User: The target is a Bet v I/Major latex protein domain-containing protein from Thalictroideae, possibly just one domain of it, and the binder is a nanobody.

Target: MENDQKPKWECHACVELVLGADQVWPFLADFFGMRKLLPALDICRPVEGIGGEPGCIRYCARYTGAPDNEETVKWATEKLLSIDNAQRSLSYKIIANNLGYESYMATMKVVPGGNNNKDGCKIEWSFVVEPVEGRTEEDMASHQDYILKTIAKSIEEAHQNDQ

Starting nanobody: EVQLVESGGGLVQPGGSLRLSCAASDYISSIFLMGWYRQAPGKGREFVAAIFRDGYTLYADSVKGRFTISRDNSKNTVYLQMNSLRAEDTAVYYCAARRSPLTPTIYWGQGTQVTVSS

In silico complex, binder last:
Amino acid sequence: MENDQKPKWECHACVELVLGADQVWPFLADFFGMRKLLPALDICRPVEGIGGEPGCIRYCARYTGAPDNEETVKWATEKLLSIDNAQRSLSYKIIANNLGYESYMATMKVVPGGNNNKDGCKIEWSFVVEPVEGRTEEDMASHQDYILKTIAKSIEEAHQNDQ
Amino acid sequence: EVQLVESGGGLVQPGGSLRLSCAASDYISSIFLMGWYRQAPGKGREFVAAIFRDGYTLYADSVKGRFTISRDNSKNTVYLQMNSLRAEDTAVYYCAARRSPLTPTIYWGQGTQVTVSS
């Protein structure tokens, strides 16, 4: 029996930024700093390790409770697996969560702009996960796209405020 | 398994203060996250305040500036100091603990009633 026959969802999104790759990469490389990029997160805190080094672990959470729902905090504990500052690439996995994710692993990259936009860049975000009960692959893709666009907007706003 | 016992609830007039205590069966210095939730009649349980193992604190917007969460490791107890109490703070207050960021398990106390009324 081959374990590589298990079904998995593979999701990929990308977003273009007007900022150069060297301006964008530090925001993603700051593994413990994700709240700066995603204001809807209520918590993103170090659990273990030094930020930006393989093996470090972050805890990210958002409160989702409605008045008629009991204890809804949606959370994931994530481990940085690899980071390459020269290639502007990192990979991470979810090691624990209450979102129903199994075997989640992701890569984020910052690629200098295309043929006609060498002053800008692109963020590529890919992940794999086993099918999530109660969700569709389209739900996951739409959420991924929304989150990535939010990250890009936050980075560009942070740069403007530094001017 | 972590057992949590709340105390300090009661009846208080608007503008008054109460201090809730939560005693834990395990050393709180090893517990990843402890906090307080509350549930008013006919409503869902809502977050009030939390304190992480490293001392970082969080508060719901509705209680910021009025409530303070703290802990005393030597007494193995987490506190919620509630000042400037209002009628809308009336609820059962529950202590909650997450032992580890690696498991989904939340341990709950039995709750203590806080009633704010003229």
């Amino acid at each position: 029996m081959e374990n590589d026959q298990k079904p998995k969802w593979e999701c990929h999104a990308c977003v273009e930024l007007v900022l150069g790759a060297d301006q964008v990469w530090p925001f993603l490389a700051d593994f413990f700093g994700m709240r700066k990029l995603l204001p809807a997160l209520d918590i993103c805190r170090p659990v273990e390790g030094i930020g930006g080094e393989p093996g470090c672990i972050r805890y990210c959470a958002r409160y989702t409770g409605a008045p008629d729902n009991e204890e809804t905090v949606k959370w994931a504990t994530e481990k940085l697996l690899s980071i390459d500052n020269a290639q502007r690439s990192l990979s991470y996995k979810i090691i624990a969560n209450n979102l129903g994710y199994e075997s989640y692993m992701a890569t984020m990259k910052v690629v200098p702009g295309g043929n006609n936009n060498k002053d800008g860049c692109k963020i590529e975000w890919s992940f794999v996960v086993e099918p999530v009960e109660g969700r569709t692959e389209e739900d996951m893709a739409s959420h991924q796209d929304y989150i990535l666009k939010t990250i890009a907007k936050s980075i560009e706003e942070a740069h403007q405020n530094d001017q | 398994e972590v057992q949590l016992v709340e105390s300090g609830g009661g009846l208080v007039q608007p503008g008054g203060s109460l201090r809730l205590s939560c005693a834990a069966s395990d050393y709180i210095s090893s517990i990843f996250l402890m906090g307080w939730y509350r549930q008013a009649p006919g409503k869902g349980r809502e977050f009030v305040a939390a304190i992480f193992r490293d001392g970082y604190t969080l508060y719901a917007d509705s209680v910021k500036g009025r409530f303070t969460i703290s802990r005393d490791n030597s007494k193995n107890t987490v506190y919620l100091q509630m000042n400037s109490l209002r009628a809308e703070d009336t609820a059962v207050y529950y202590c909650a603990a997450r032992r580890s960021p690696l498991t989904p398990t939340i341990y709950w106390g039995q709750g203590t009633q806080v009633t704010v009324s003229s």

What is the site like?

Model: It lies mainly on the target's strands and adjoining loops, combining hydrophobic Ile43, Val47 and Ile95, aromatic Tyr59, Tyr63 and Trp75, and charged Arg45. Numbering runs sequentially along each chain, without an antibody scheme. All structures and outcomes here are model predictions, not experimental results.

User: Does Leu102Met, in the nanobody's CDR3, reduce its hold on the target?

Model: No, the predicted hold is about the same, so the working design keeps leucine. Leu102 rests against target Ile95. Methionine is similarly hydrophobic and may serve as well, though the mutant's pose is uncertain.

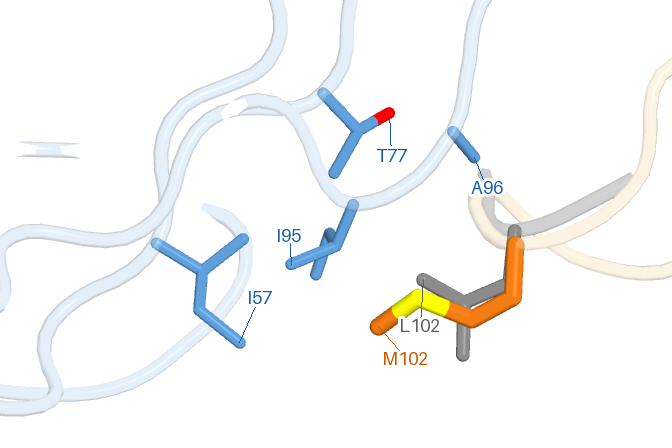
Leu102Met near target Ile57, Thr77, Ile95 and Ala96, with the old side chain gray, the new one orange and target residues blue. Here and below, any dashes link polar atoms that lie close in one sampled model; the text goes by what most predictions agree on, which may be fewer bonds.

User: Determine whether Phe52Tyr, in CDR2, retains, exceeds or falls short of the working design's binding.

Model: It falls short in the predictions. Phe52 nestles among target Ile43, Arg45 and Tyr59. The mutant has no reliable pose, but the added hydroxyl may lack room or a hydrogen-bond partner.

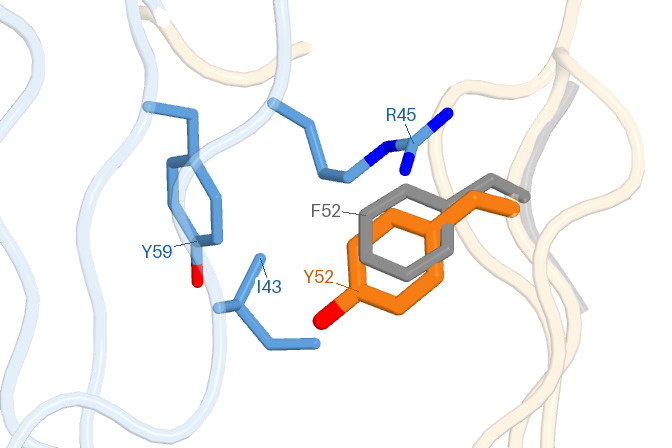
Phe52Tyr beside target Ile43, Arg45 and Tyr59.

User: Would Asp54Leu, also in CDR2, make binding worse or better?

Model: Worse, as modelled. Asp54 forms a salt bridge with target Arg45. Leucine cannot pair with that positive charge, which probably explains the loss, although its placement is unresolved.

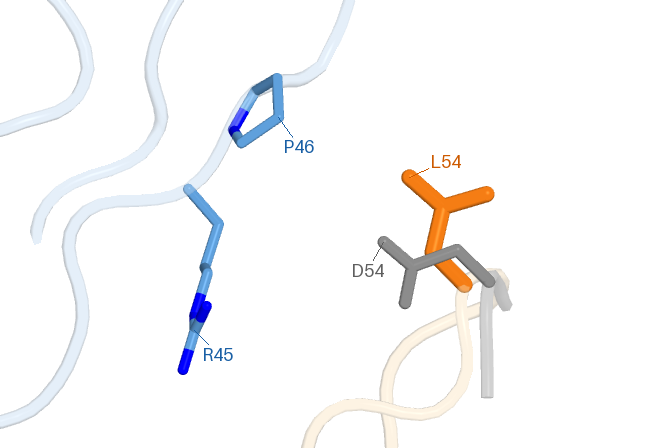
Asp54Leu near target Arg45 and Pro46.

User: Does Asp54Ser loosen the hold?

Model: Yes, the computed hold is weaker, with no dependable pose. Serine is polar but short and neutral, so it seems a poor substitute for a carboxylate facing target Arg45.

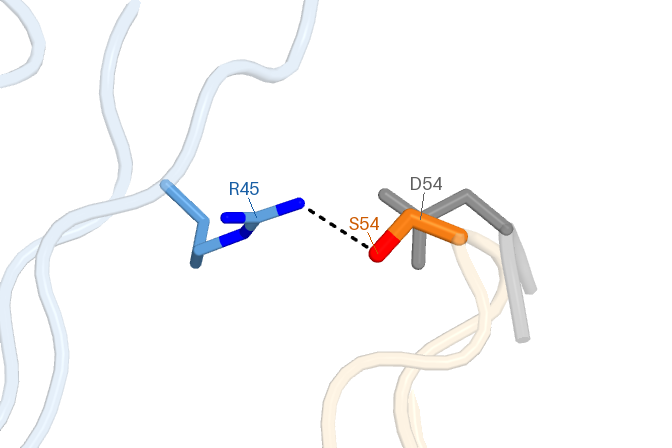
Asp54Ser with target Arg45.

User: Does Phe32Ile, in CDR1, match, exceed or trail the working design?

Model: It trails in predicted binding. Phe32 lies against target Val47 and Tyr59. Isoleucine's contacts are uncertain, but a shorter, branched side chain may cover them less well than a flat ring.

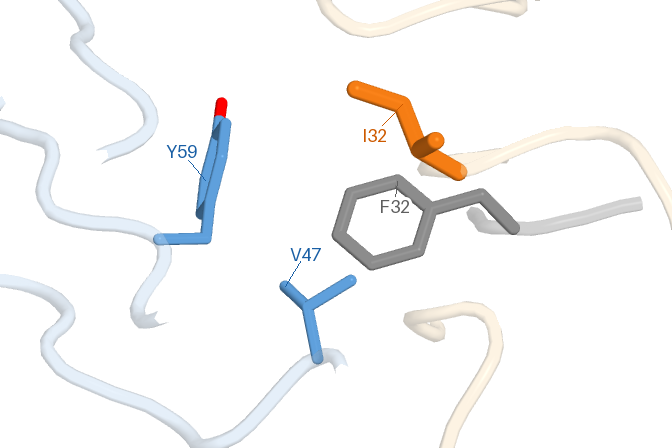
Phe32Ile beside target Val47 and Tyr59.

User: Would Leu102Asn hurt or help?

Model: It is predicted to hurt, and its pose is unsettled. Asparagine is near leucine in size, but its polar amide presumably makes a poor neighbour for target Ile95.

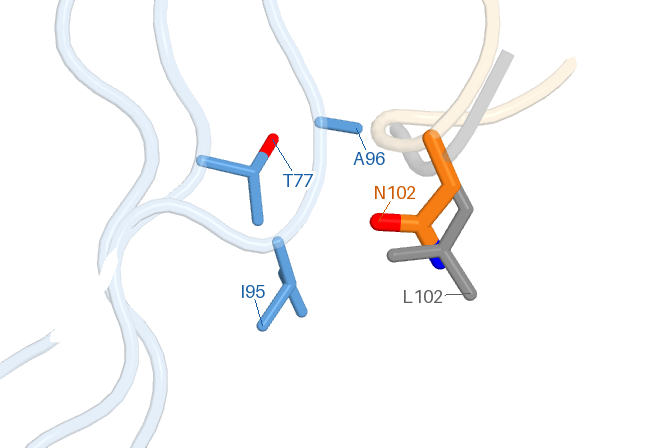
Leu102Asn near target Thr77, Ile95 and Ala96.

User: Do Asp54Thr and Pro101Thr together weaken the hold?

Model: Yes, the modelled hold weakens. Threonine cannot supply Asp54's salt bridge to target Arg45. Pro101, in CDR3, touches target Val47 and hydrogen-bonds through its backbone to Thr77, and replacing it may relax the loop. The new contacts are unclear, and neither edit can be singled out.

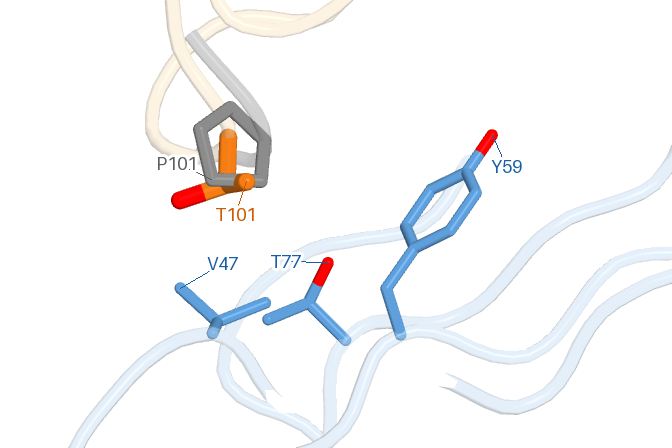
Pro101Thr, laid onto the earlier design's pose, near target Val47, Tyr59 and Thr77.

User: Does Leu102His keep, surpass or fall below the working design's binding?

Model: It falls below, by prediction. Histidine offers a ring, but a polar one, which may suit target Ile95 less than leucine does. No trustworthy pose is available to confirm that.

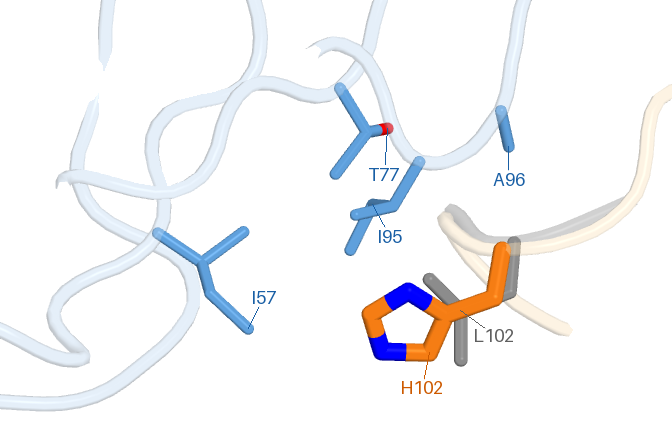
Leu102His near target Ile57, Thr77, Ile95 and Ala96.

User: Would Phe32Glu with Pro104Gly make binding worse or better?

Model: Worse, as computed, with no clear pose. Glutamate puts a charge where Phe32 meets target Val47 and Tyr59. Glycine removes the ring that Pro104 sets against target Trp75 and may make CDR3 floppier. Either could be responsible.

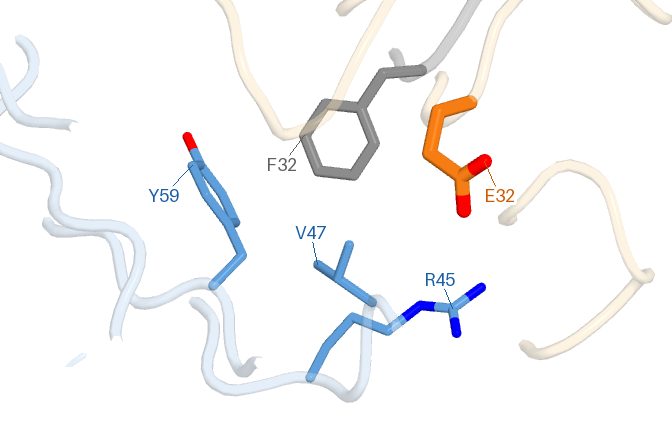
Phe32Glu near target Arg45, Val47 and Tyr59.

User: Does Asp54Asn reduce the hold?

Model: Yes, the expected hold drops. Asparagine keeps aspartate's shape but loses its charge. Although the pose is uncertain, this suggests, along with leucine and serine, that target Arg45 wants a negative partner.

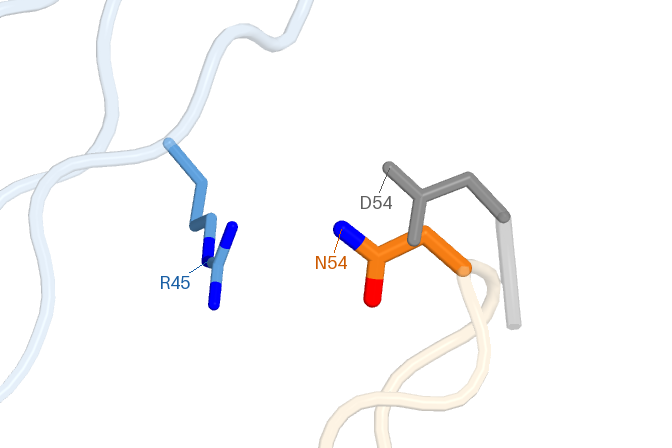
Asp54Asn with target Arg45.

User: Does Leu58Thr, in CDR2, retain, exceed or fall short of the working design's binding?

Model: It falls short, as modelled. Leu58 makes a hydrophobic contact with target Ile43. Threonine cannot be placed reliably, but it is smaller and more polar, so it probably covers less of that surface.

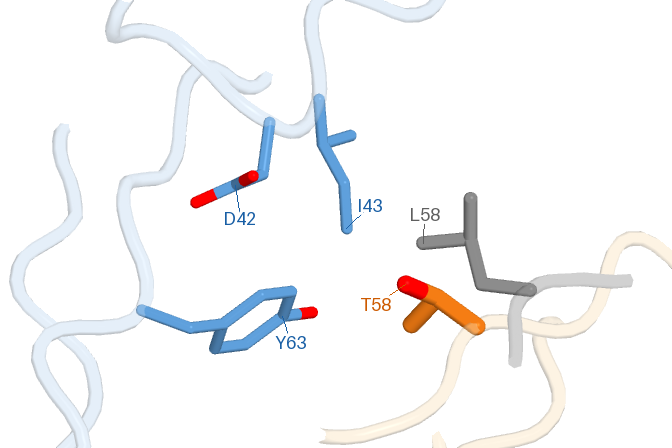
Leu58Thr near target Asp42, Ile43 and Tyr63.

User: Would Leu102Phe make the nanobody a worse or better binder?

Model: Better, by prediction, and this mutant becomes the working design. Leucine reaches only target Ile95, while phenylalanine also meets Ile57 and Thr77. A broad nonpolar ring seems to fill this patch more fully, without histidine's polarity.

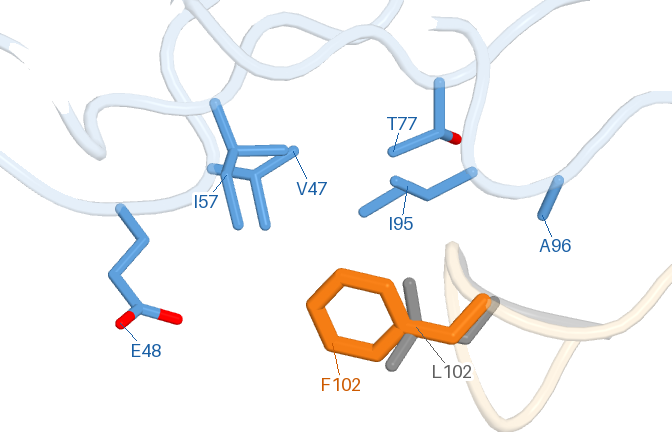
Leu102Phe among target Val47, Glu48, Ile57, Thr77, Ile95 and Ala96.

User: Does adding Pro101Glu weaken the hold?

Model: Yes, the predicted hold is much weaker, and no firm pose emerges. Glutamate brings charge beside target Val47, and losing proline's rigidity may disturb the backbone hydrogen bond to target Thr77.

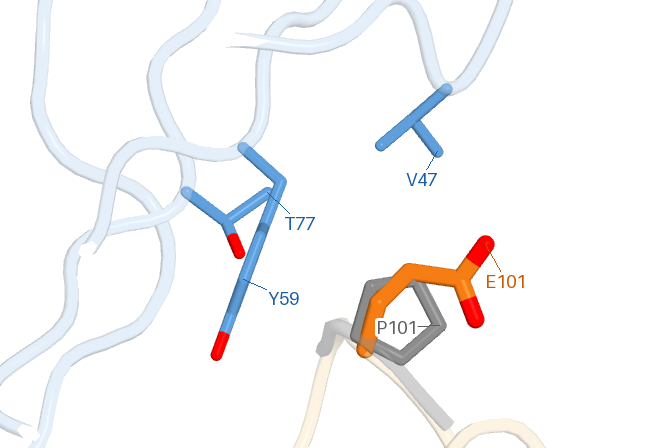
Pro101Glu near target Val47, Tyr59 and Thr77.

User: Does Phe32Asp match, exceed or trail the working design?

Model: It trails by a wide margin in computed binding. Its contacts are unresolved, but a short, charged side chain is unlikely to replace a ring against target Val47 and Tyr59. Isoleucine's earlier result suggests that ring shape matters too.

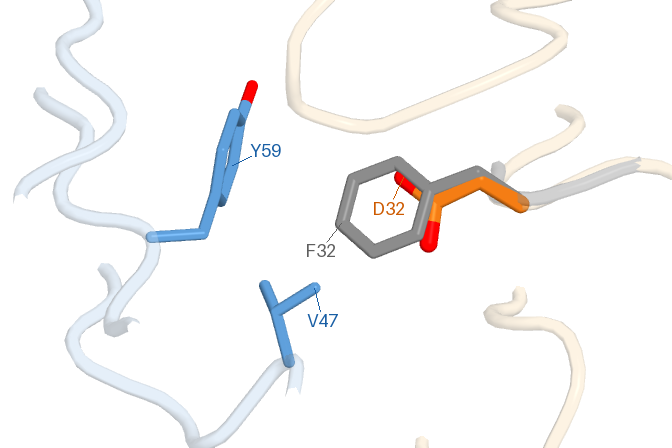
Phe32Asp, laid onto the earlier design's pose, beside target Val47 and Tyr59.

User: Would Met34Val with Pro104Asp hurt or help?

Model: The pair is predicted to help, and both edits enter the working design. Position 34, in CDR1, makes no consistent target contact before or after. Pro104 by now only grazes target Trp75 and Asn97, whereas aspartate hydrogen-bonds to target Trp75 and Asn98.

Elsewhere, binder Pro101 gains contact with target Tyr59, and Phe102 with target Ala96, while binder Arg98 loses its hydrogen bond to Tyr59 and its contact with Trp75. Aspartate's new bonds are a plausible cause of the gain, but neither edit appears alone.

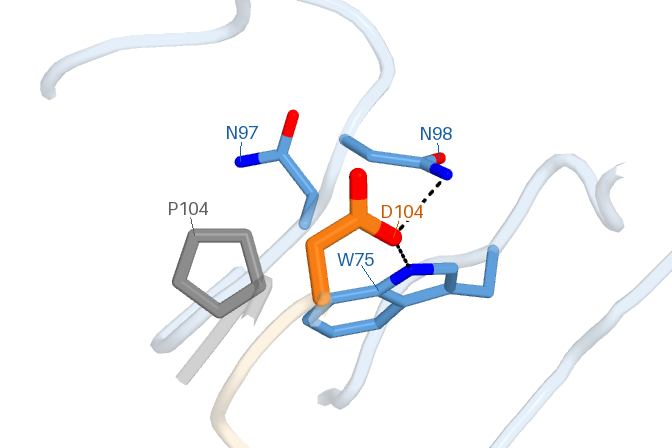
Pro104Asp near target Trp75, Asn97 and Asn98.

User: Do Phe32Met and Phe102Ile together reduce the hold?

Model: Yes, sharply, in the predictions. Two rings go at once: Phe32 from target Val47 and Tyr59, and Phe102 from target Val47, Thr77, Ile95 and Ala96. The replacements are hydrophobic but may fill less space. The pose is uncertain, and their effects cannot be separated.

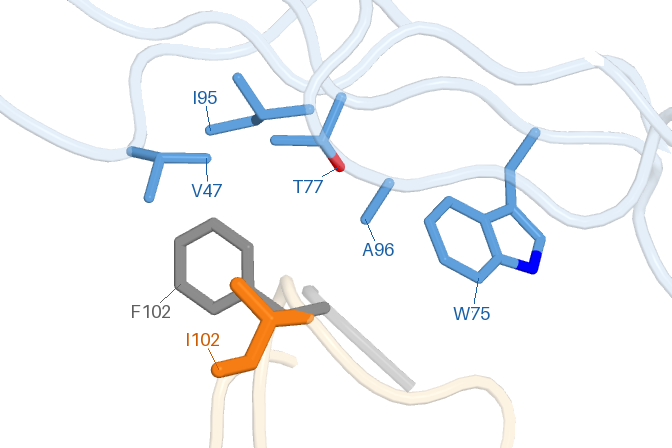
Phe102Ile, laid onto the earlier design's pose, near target Val47, Trp75, Thr77, Ile95 and Ala96.

User: Does Phe102Lys retain, exceed or fall short of the working design's binding?

Model: It falls far short, as modelled, with no settled pose. Lysine trades the ring for a flexible, charged chain at the largely nonpolar patch around target Val47 and Ile95. As with asparagine and histidine, polarity seems costly here.

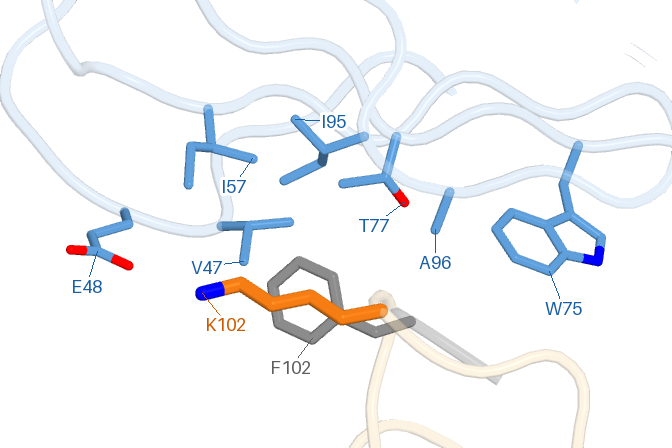
Phe102Lys among target Val47, Glu48, Ile57, Trp75, Thr77, Ile95 and Ala96.

User: Would Leu33Glu, in CDR1, make binding worse or better?

Model: Much better, by prediction, so it joins the working design. Leu33 has no lasting target contact, while glutamate both lies against target Tyr63 and hydrogen-bonds to it. Its longer reach and carboxylate probably suit the tyrosine's hydroxyl.

The neighbours shift too. Binder Phe52 gains target Tyr63 and loses Arg45, Tyr56 gains target Ile43, and Leu58 gains target Asp42. Binder Phe32 leaves target Val47, and Pro101 leaves Tyr59.

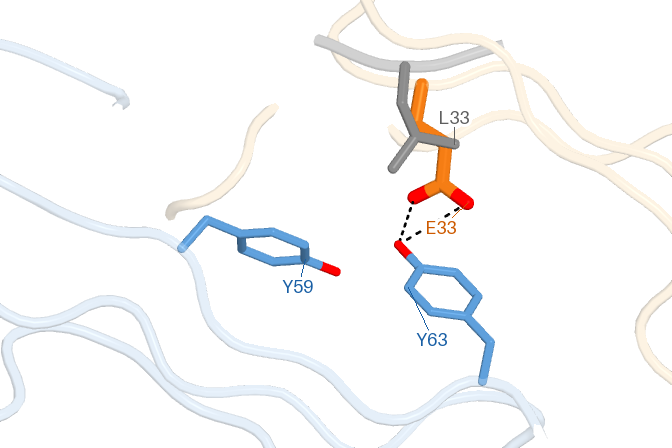
Leu33Glu near target Tyr59 and Tyr63.

User: Which design comes out best overall?

Model: The one carrying Leu33Glu, Met34Val, Leu102Phe and Pro104Asp. It is predicted to bind far better than the start, and its interface is modelled with confidence.

Final nanobody: EVQLVESGGGLVQPGGSLRLSCAASDYISSIFEVGWYRQAPGKGREFVAAIFRDGYTLYADSVKGRFTISRDNSKNTVYLQMNSLRAEDTAVYYCAARRSPFTDTIYWGQGTQVTVSS

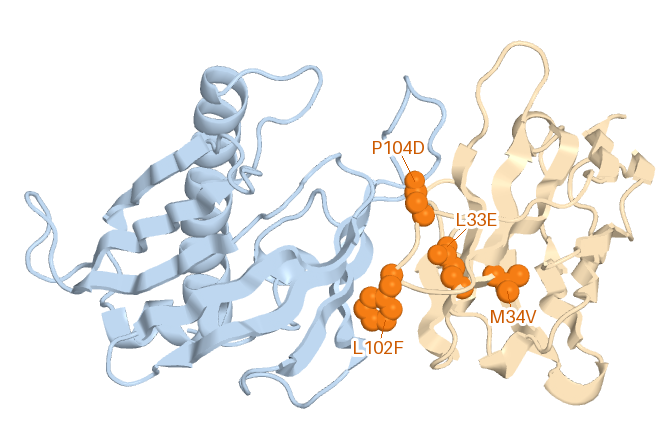
The whole final complex, with the target pale blue, the binder pale orange and side chains that differ from the start as orange spheres.

User: What does this target want from a binder?

Model: The predictions favor a nonpolar centre with well-matched polar partners around it. On the binder, that means phenylalanine at 32 against target Tyr59, at 52 against Ile43 and Tyr63, and at 102 against Val47, Ile57, Thr77 and Ile95. They also favor leucine at 58, and proline at 101 with its backbone bond to target Thr77.

Carboxylates do well where they have a specific partner: binder Asp54 with target Arg45, Glu33 with Tyr63, and Asp104 with Trp75 and Asn98, though Asp104 arrives only alongside Val34. Binder Phe47, Tyr56 and Arg98, the last again touching target Tyr59 and Trp75, complete the interface but are never varied.

The predictions argue against neutral residues at 54, charge at 32, 101 or 102, polar side chains at 58 or 102, an added hydroxyl at 52, and giving up the ring at 32.